The target is a predicted exonuclease from Pseudomonadota, annotated as an inhibitor of the KinA pathway to sporulation.

Target sequence, possibly one domain of the protein: MTTDCLLVIDLECTCSDETTPVAEQVAPEAMEIIEIGAVIATLRGEVLDRFGRFVRPTERPALTEFCSKLTSIQQADVEKAAPLDTVLGQLSGWLDGHRHTLIGWGSWGAFDCRQFERECARKGFANPLGHIPHTNLKQRFAKRRKIQQVGMQRAILMVGLYPLGTHHRGLDDALNIARLVPHALGE

Starting design, a 69-residue minibinder: QVDVNVEIDPDEDDEEIYLELLSLVFRAQRQGDPAALQQVKQQFRRYMRRFDPDDFPFIIESLRQFLRQ

Computed backbone of the complex, before any changes:
Amino acid sequence: MTTDCLLVIDLECTCSDETTPVAEQVAPEAMEIIEIGAVIATLRGEVLDRFGRFVRPTERPALTEFCSKLTSIQQADVEKAAPLDTVLGQLSGWLDGHRHTLIGWGSWGAFDCRQFERECARKGFANPLGHIPHTNLKQRFAKRRKIQQVGMQRAILMVGLYPLGTHHRGLDDALNIARLVPHALGE
Amino acid sequence: QVDVNVEIDPDEDDEEIYLELLSLVFRAQRQGDPAALQQVKQQFRRYMRRFDPDDFPFIIESLRQFLRQ
Repeated sequence: MTTDCLLVIDLECTCSDETTPVAEQVAPEAMEIIEIGAVIATLRGEVLDRFGRFVRPTERPALTEFCSKLTSIQQADVEKAAPLDTVLGQLSGWLDGHRHTLIGWGSWGAFDCRQFERECARKGFANPLGHIPHTNLKQRFAKRRKIQQVGMQRAILMVGLYPLGTHHRGLDDALNIARLVPHALGE
Repeated sequence: QVDVNVEIDPDEDDEEIYLELLSLVFRAQRQGDPAALQQVKQQFRRYMRRFDPDDFPFIIESLRQFLRQ
């Protein structure tokens, strides 16, 4: 009997603030993925595999100072990385080993799902997750507990755990979200 | 003139609300519409208490910075 699994994803994206020169400011429609953290997890939260990649932004290749401070991602990290279409191919190839047990994918919120949709459509890329059912784990966690939606770190504390790794790094955040899967989905 | 009336689905993810508000900030700034920026500020305050500020650091921080004035 095969064990059902969930793909858990956390993204980091380009962003800006009011201190960024106007010509360099990043509107939501212009955001680009700069890190993909992905984890294959059982519905009990056991990590079976992981995939972590930086992504080179091609439309606005220079990260803002605000973005680098917030994410801890440096310009050098993204400059040596492959662009999104290449990384999406790598993600799809990595998923091939898990497709028979994969029942869907999830993230802590809807942003990551919408960002794949927006950026793939804008750049003319096929979205490798487009046919996989998406679950907003933040919403499911909150509905199950009859509370307002809470951030990943607060949810970790609420279930009696402590956050692991570096906050705002995609793979570390995806690993923590995987620990929340049984608490969002009732396993 | 920028239309700042945001229809909010009560089941909608809070991230989508803040992304919509951030898009309205960019539109209002490009069109030189300070009244629209004040209305976005009012909408942001309305939804701030639904939102865990530790949850969406780049979206909330970006929006807070743009709306500071």

The site combines exposed hydrophobic side chains with charged patches. Target P28, F66, L70 and F111 offer nonpolar surface to binder residues including L19, F26, F58 and I59. Target R114, K138 and R154 pair with acidic binder residues, while the target's acidic D17 and E18 lie beside the binder's third helix. All structures and binding effects described here are computed rather than measured, and may be mistaken.

## Variant 1: positions 16, 22 and 50

E16D+L22V+R50Y gives lower predicted affinity than the starting design. In the binder's first helix, E16 forms a salt bridge with target R114 and L22 rests against target P28; in the second, R50 grazes target Q148 and Q149. Shortening residues 16 and 22 may put their partners out of reach, but the variant has no reliable pose and the changes cannot be judged separately. The start remains the working design.

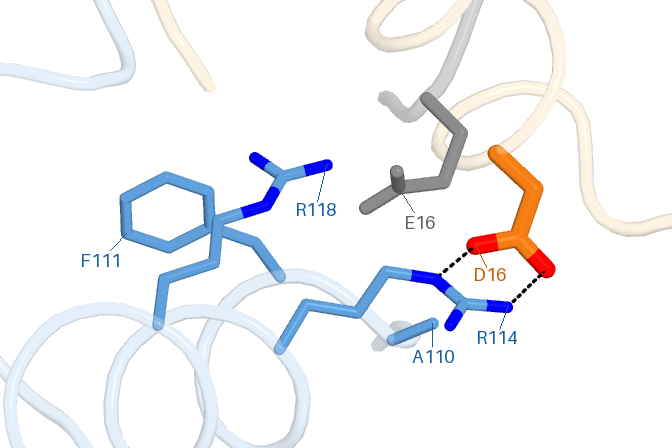
E16D near target A110, F111, R114 and R118, with the old side chain gray, the new one orange and target residues blue. Only one of the repeated predictions is pictured each time, with dashes for its possible hydrogen bonds; the text goes by what most predictions agree on, which may be fewer bonds.

## Variant 2: position 54

With D54E, predicted affinity is lower. The binder's loop aspartate makes a salt bridge with target R154. Glutamate keeps the charge and adds a methylene, which suggests that geometry matters here as well as charge, although the new complex is too uncertain to confirm this. D54 stays.

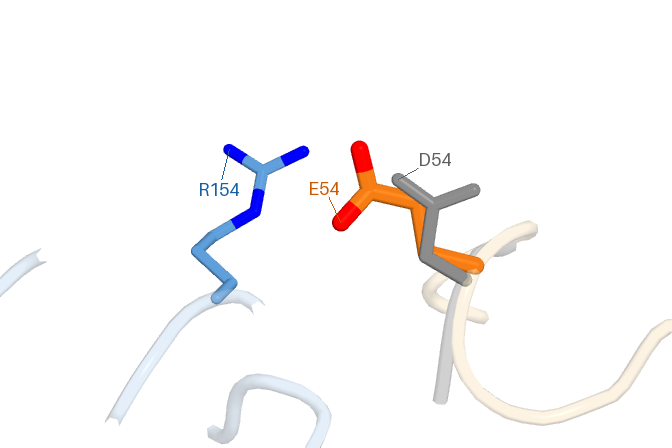
D54E beside target R154.

## Variant 3: position 53

P53E makes predicted affinity much higher. Neither residue at this binder loop position holds a steady contact with the target, but the pose shifts. Binder E12 gains a salt bridge with target R114, L22 moves from target P28 to D17, and S23 trades a hydrogen bond with target E29 for packing against P28. A backbone hydrogen bond between binder D11 and target Q139 disappears.

Proline restricts the backbone, so its removal may let the loop and helices settle differently; the added charge could also contribute. This variant becomes the working design.

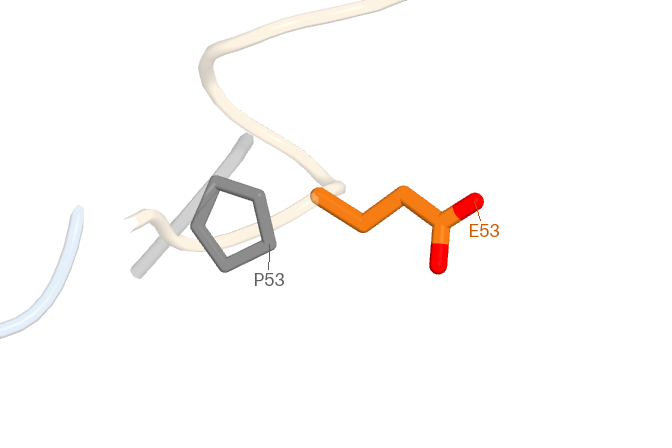
P53E, with no target residue near enough to be drawn.

## Variant 4: positions 13, 25 and 59

For D13Q+V25H+I59H, predicted affinity is much lower. In the working design, loop residue D13 lies against target G109, V25 in the first helix brushes target E18, and I59 in the third meets target F66. Removing an acid near a basic patch could be costly, as could replacing nonpolar packing with a polar ring. No dependable pose emerges to distinguish these explanations, and none of the changes is kept.

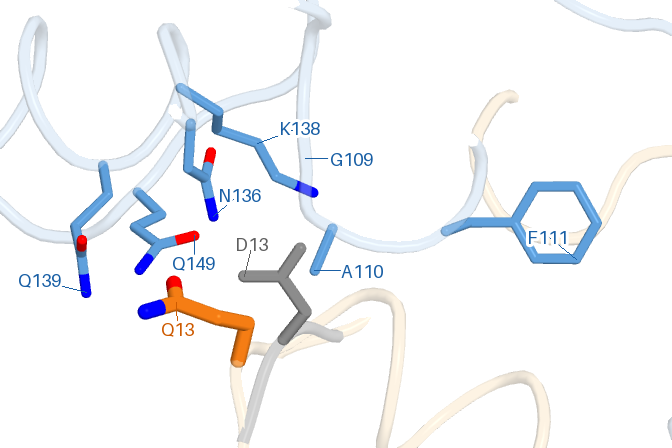
D13Q overlaid on the earlier pose, near target G109, A110, F111 and K138.

## Variant 5: position 9

D9T leads to much lower predicted affinity. This binder loop position has no persistent target partner before or after the change. Elsewhere, binder E12 and E16 lose their salt bridges to target R114 and R118, and binder D55 loses its hydrogen bond to the backbone of target G151. The effect seems indirect, perhaps acting through loop shape or overall charge. D9 is retained.

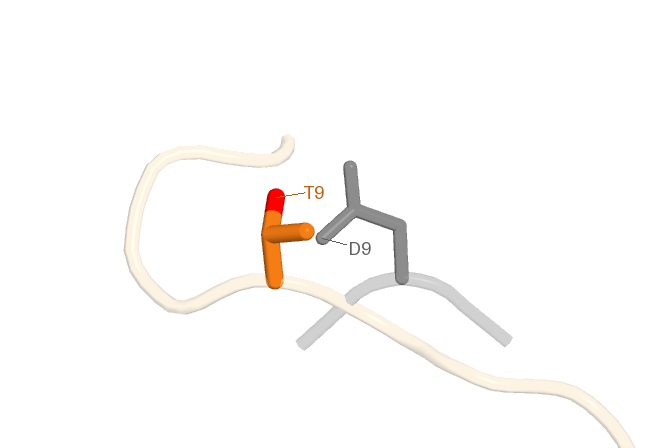
D9T, with the old binder overlaid on the new pose and no target residue close enough to draw.

## Variant 6: position 52

With D52H, predicted affinity is higher. The binder's loop aspartate forms a salt bridge with target R154 and a hydrogen bond to the backbone of target G151. Histidine instead packs against R154, and binder D54 gains packing there too. Binder E16 loses its salt bridge to target R118, and binder Q29 and D55 lose hydrogen bonds to the target backbone.

An imidazole ring can lie against arginine's flat guanidinium group, and such packing may outweigh the lost polar contacts. D52H joins P53E in the working design.

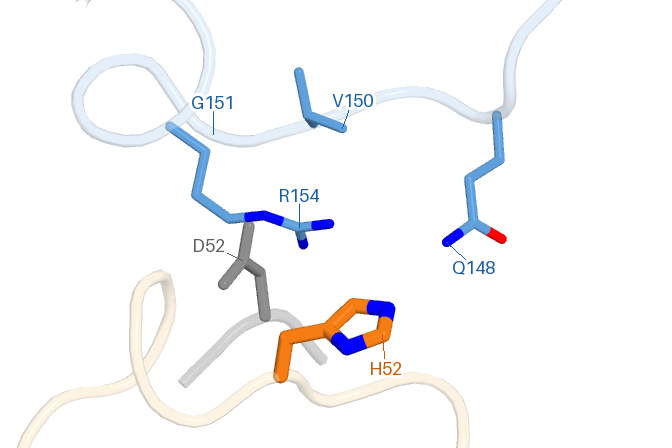
D52H among target Q148, V150, G151 and R154.

## Variant 7: position 58

F58L leaves predicted affinity much lower. From its binder loop, phenylalanine spans target F66, K69 and L70. Leucine still reaches K69 and L70 but misses F66, and binder D54 no longer packs against target R154. This patch appears to need the breadth of an aromatic ring as well as hydrophobicity, so F58 stays.

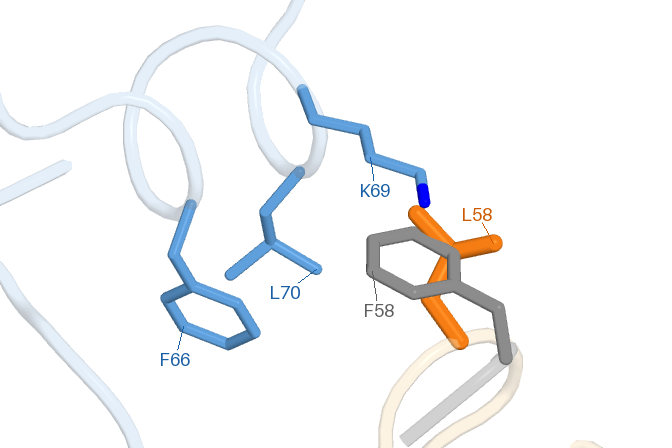
F58L beside target F66, K69 and L70.

## Variant 8: position 38

Q38E yields much lower predicted affinity. Neither side chain at this position in the binder's second helix engages the target steadily. Binder D11 gains a backbone hydrogen bond with target Q149, while binder D54 loses its packing against target R154. These differences do not explain so large an effect. The change is dropped.

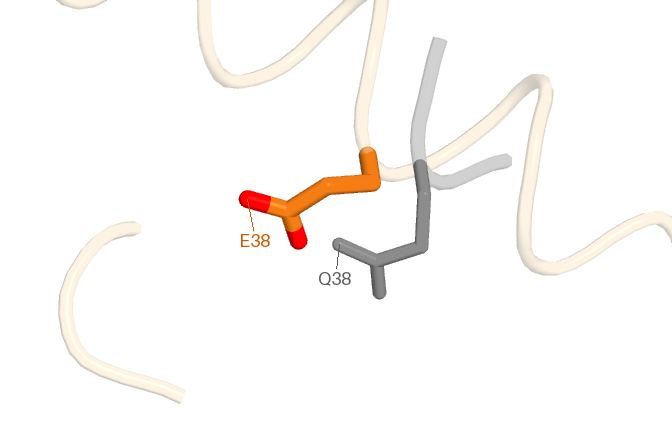
Q38E, with no target residue within drawing distance.

## Variant 9: positions 13, 19 and 63

For D13P+L19Y+L63F, predicted affinity is much lower. In the working design, D13 now forms a salt bridge with target K138, L19 in the first helix rests on target F111, and L63 in the third skims target E18. Proline removes the charge and constrains the loop, while the aromatic replacements demand more room. Any of these might be responsible, since the variant cannot be placed reliably. All are discarded.

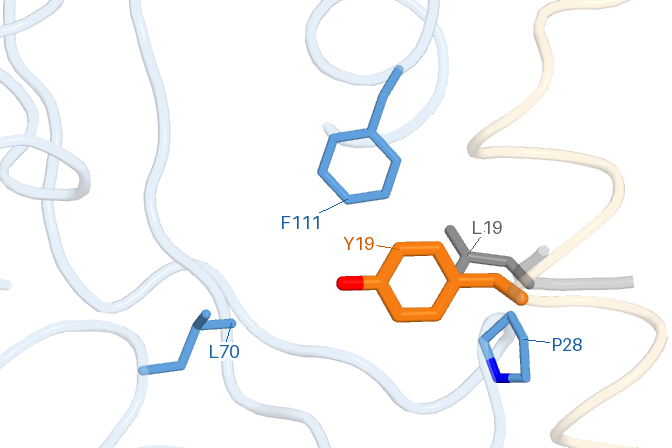
L19Y overlaid on the earlier pose, near target P28, L70 and F111.

## Variant 10: positions 19, 25 and 54

L19I+V25R+D54Q has much lower predicted affinity. Locally the contacts look reasonable: binder I19 touches target P28 as well as F111, R25 turns a glancing contact with target E18 into a salt bridge, and Q54 still lies against target R154, though without a complementary charge.

Binder D13, E15 and E16 gain contacts around target A110 and F111, but binder L22 loses target D17, and binder F26 loses target S16 and D17. The first helix may be gaining at one end at the other's expense. No single change can be blamed, and the working design stands.

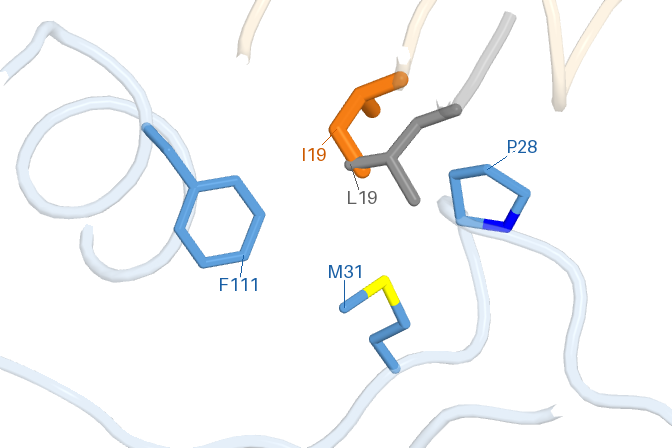
L19I with target P28, M31 and F111.

## Variant 11: position 26

F26Q sends predicted affinity much lower. The phenylalanine, in the binder's first helix, lies across target loop residues S16, D17, Q25, V26 and A27. A broad ring can pack against backbone and polar residues as well as nonpolar ones, and flexible glutamine probably cannot replace that surface. The variant's pose is uncertain, and F26 is kept.

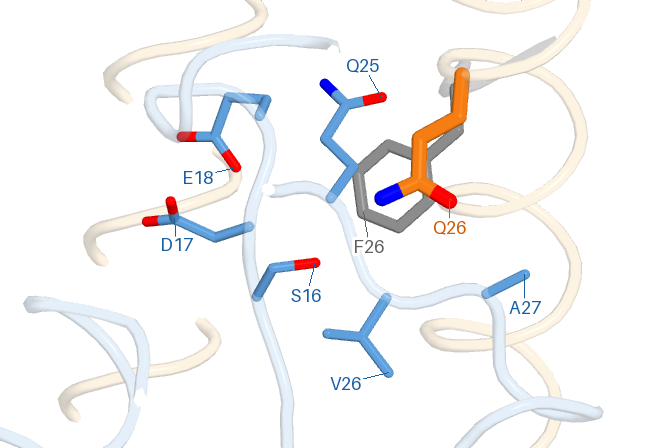
F26Q overlaid on the earlier pose, among target S16, D17, E18, Q25, V26 and A27.

## Variant 12: position 19

With L19D, predicted affinity is essentially unchanged. Leucine's packing against target F111 gives way to a faint contact between aspartate and target P28. Binder Q29 gains a hydrogen bond to the backbone of target E18, and binder E12 loses its salt bridge with target R114. The F111 contact thus appears dispensable, or at least open to compensation. With no clear gain, the working design keeps L19.

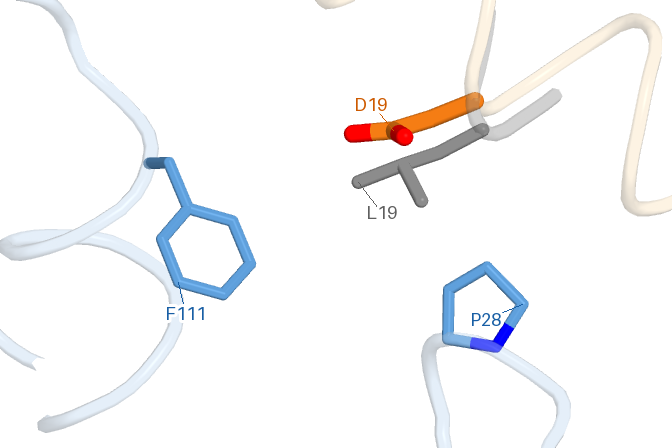
L19D near target P28 and F111.

## Variant 13: position 54

D54T gives lower predicted affinity. Threonine packs against target R154 as aspartate does, and binder D13 and Q29 gain hydrogen bonds to the backbone of target A110 and E18, respectively. The lost negative charge is a plausible cause. Together with D54E, this suggests that R154 favors a partner that is both short and acidic. D54 remains.

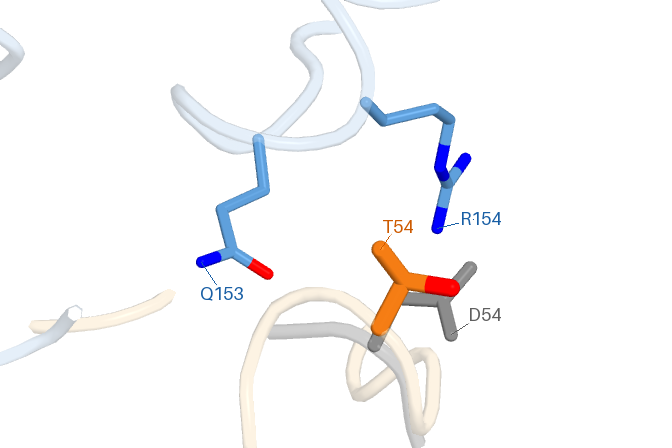
D54T beside target Q153 and R154.

## Variant 14: position 19

When L19I is made alone, predicted affinity is much lower. Leucine contacts target F111, whereas the isoleucine variant has no trustworthy pose. Lost hydrophobic contact is an unlikely explanation, because aspartate is tolerated. Leucine and aspartate both branch farther from the backbone than isoleucine, so beta branching may disturb the helix or its seating. The change is not adopted.

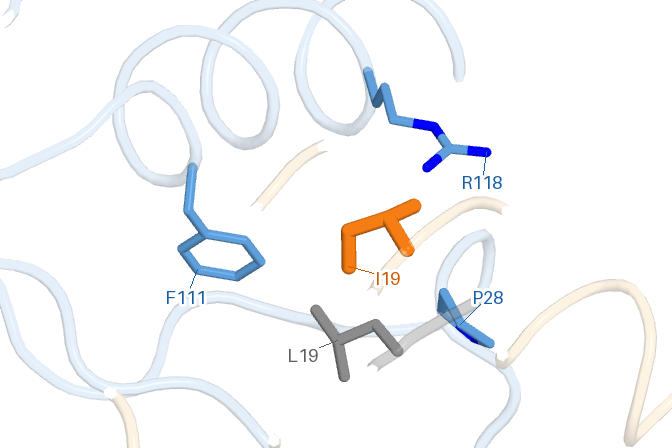
L19I near target P28, F111 and R118.

## Variant 15: positions 12, 14 and 27

E12M+D14E+R27K brings higher predicted affinity. At the start of the binder's first helix, D14 has no steady partner, but E14 forms a salt bridge with target K138 and a hydrogen bond to the backbone of target G151. In the preceding loop, M12 gives up the salt bridge to target R114. Position 27, farther along the helix, holds no lasting contact as either residue.

Binder D13 and R50 also gain packing against target Q149 and Q148, respectively, and binder D55 gains a hydrogen bond to the backbone of target Q153. Glutamate's longer reach is an attractive explanation, but no variant isolates it. All three changes are carried forward.

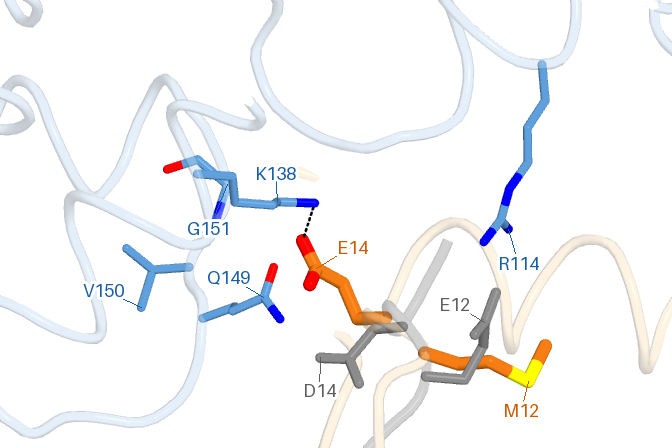
D14E and E12M with target R114, K138, Q149, V150 and G151.

## The resulting design

The best design overall is variant 15, which carries E12M+D14E+R27K+D52H+P53E. Its predicted affinity is much higher than that of the start, and its interface is modelled with confidence.

Final sequence: QVDVNVEIDPDMDEEEIYLELLSLVFKAQRQGDPAALQQVKQQFRRYMRRFHEDDFPFIIESLRQFLRQ

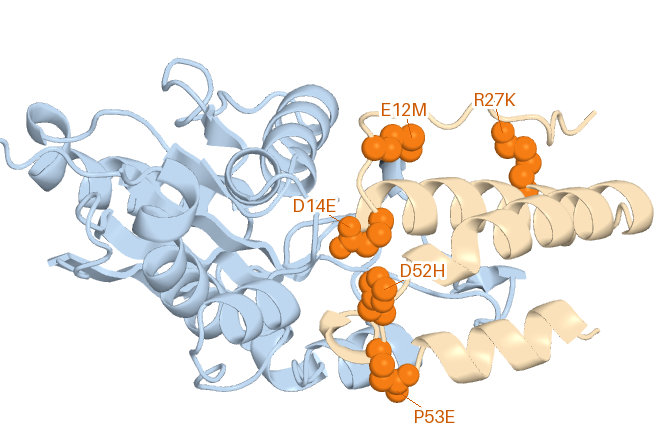
The whole final complex, with the target pale blue, the binder pale orange and side chains that differ from the start as orange spheres.

## What the target favors

The predictions favor aromatic anchors at binder positions 26 and 58, the first against target S16, D17, Q25 and V26, the second against target F66, K69 and L70. Around them, acidic binder residues meet the target's basic ones: D13 and E14 at K138, E16 at R114, and a short D54 at R154. Charge pairing is not always preferred, since histidine does better than aspartate at binder position 52.

Binder positions without steady contacts matter too. The predictions prefer glutamate to proline at 53, aspartate to threonine at 9, and glutamine to glutamate at 38. Position 19 accepts leucine or aspartate. The changes they argue against are beta-branched isoleucine at 19, a longer or uncharged side chain at 54, and loss of either aromatic anchor.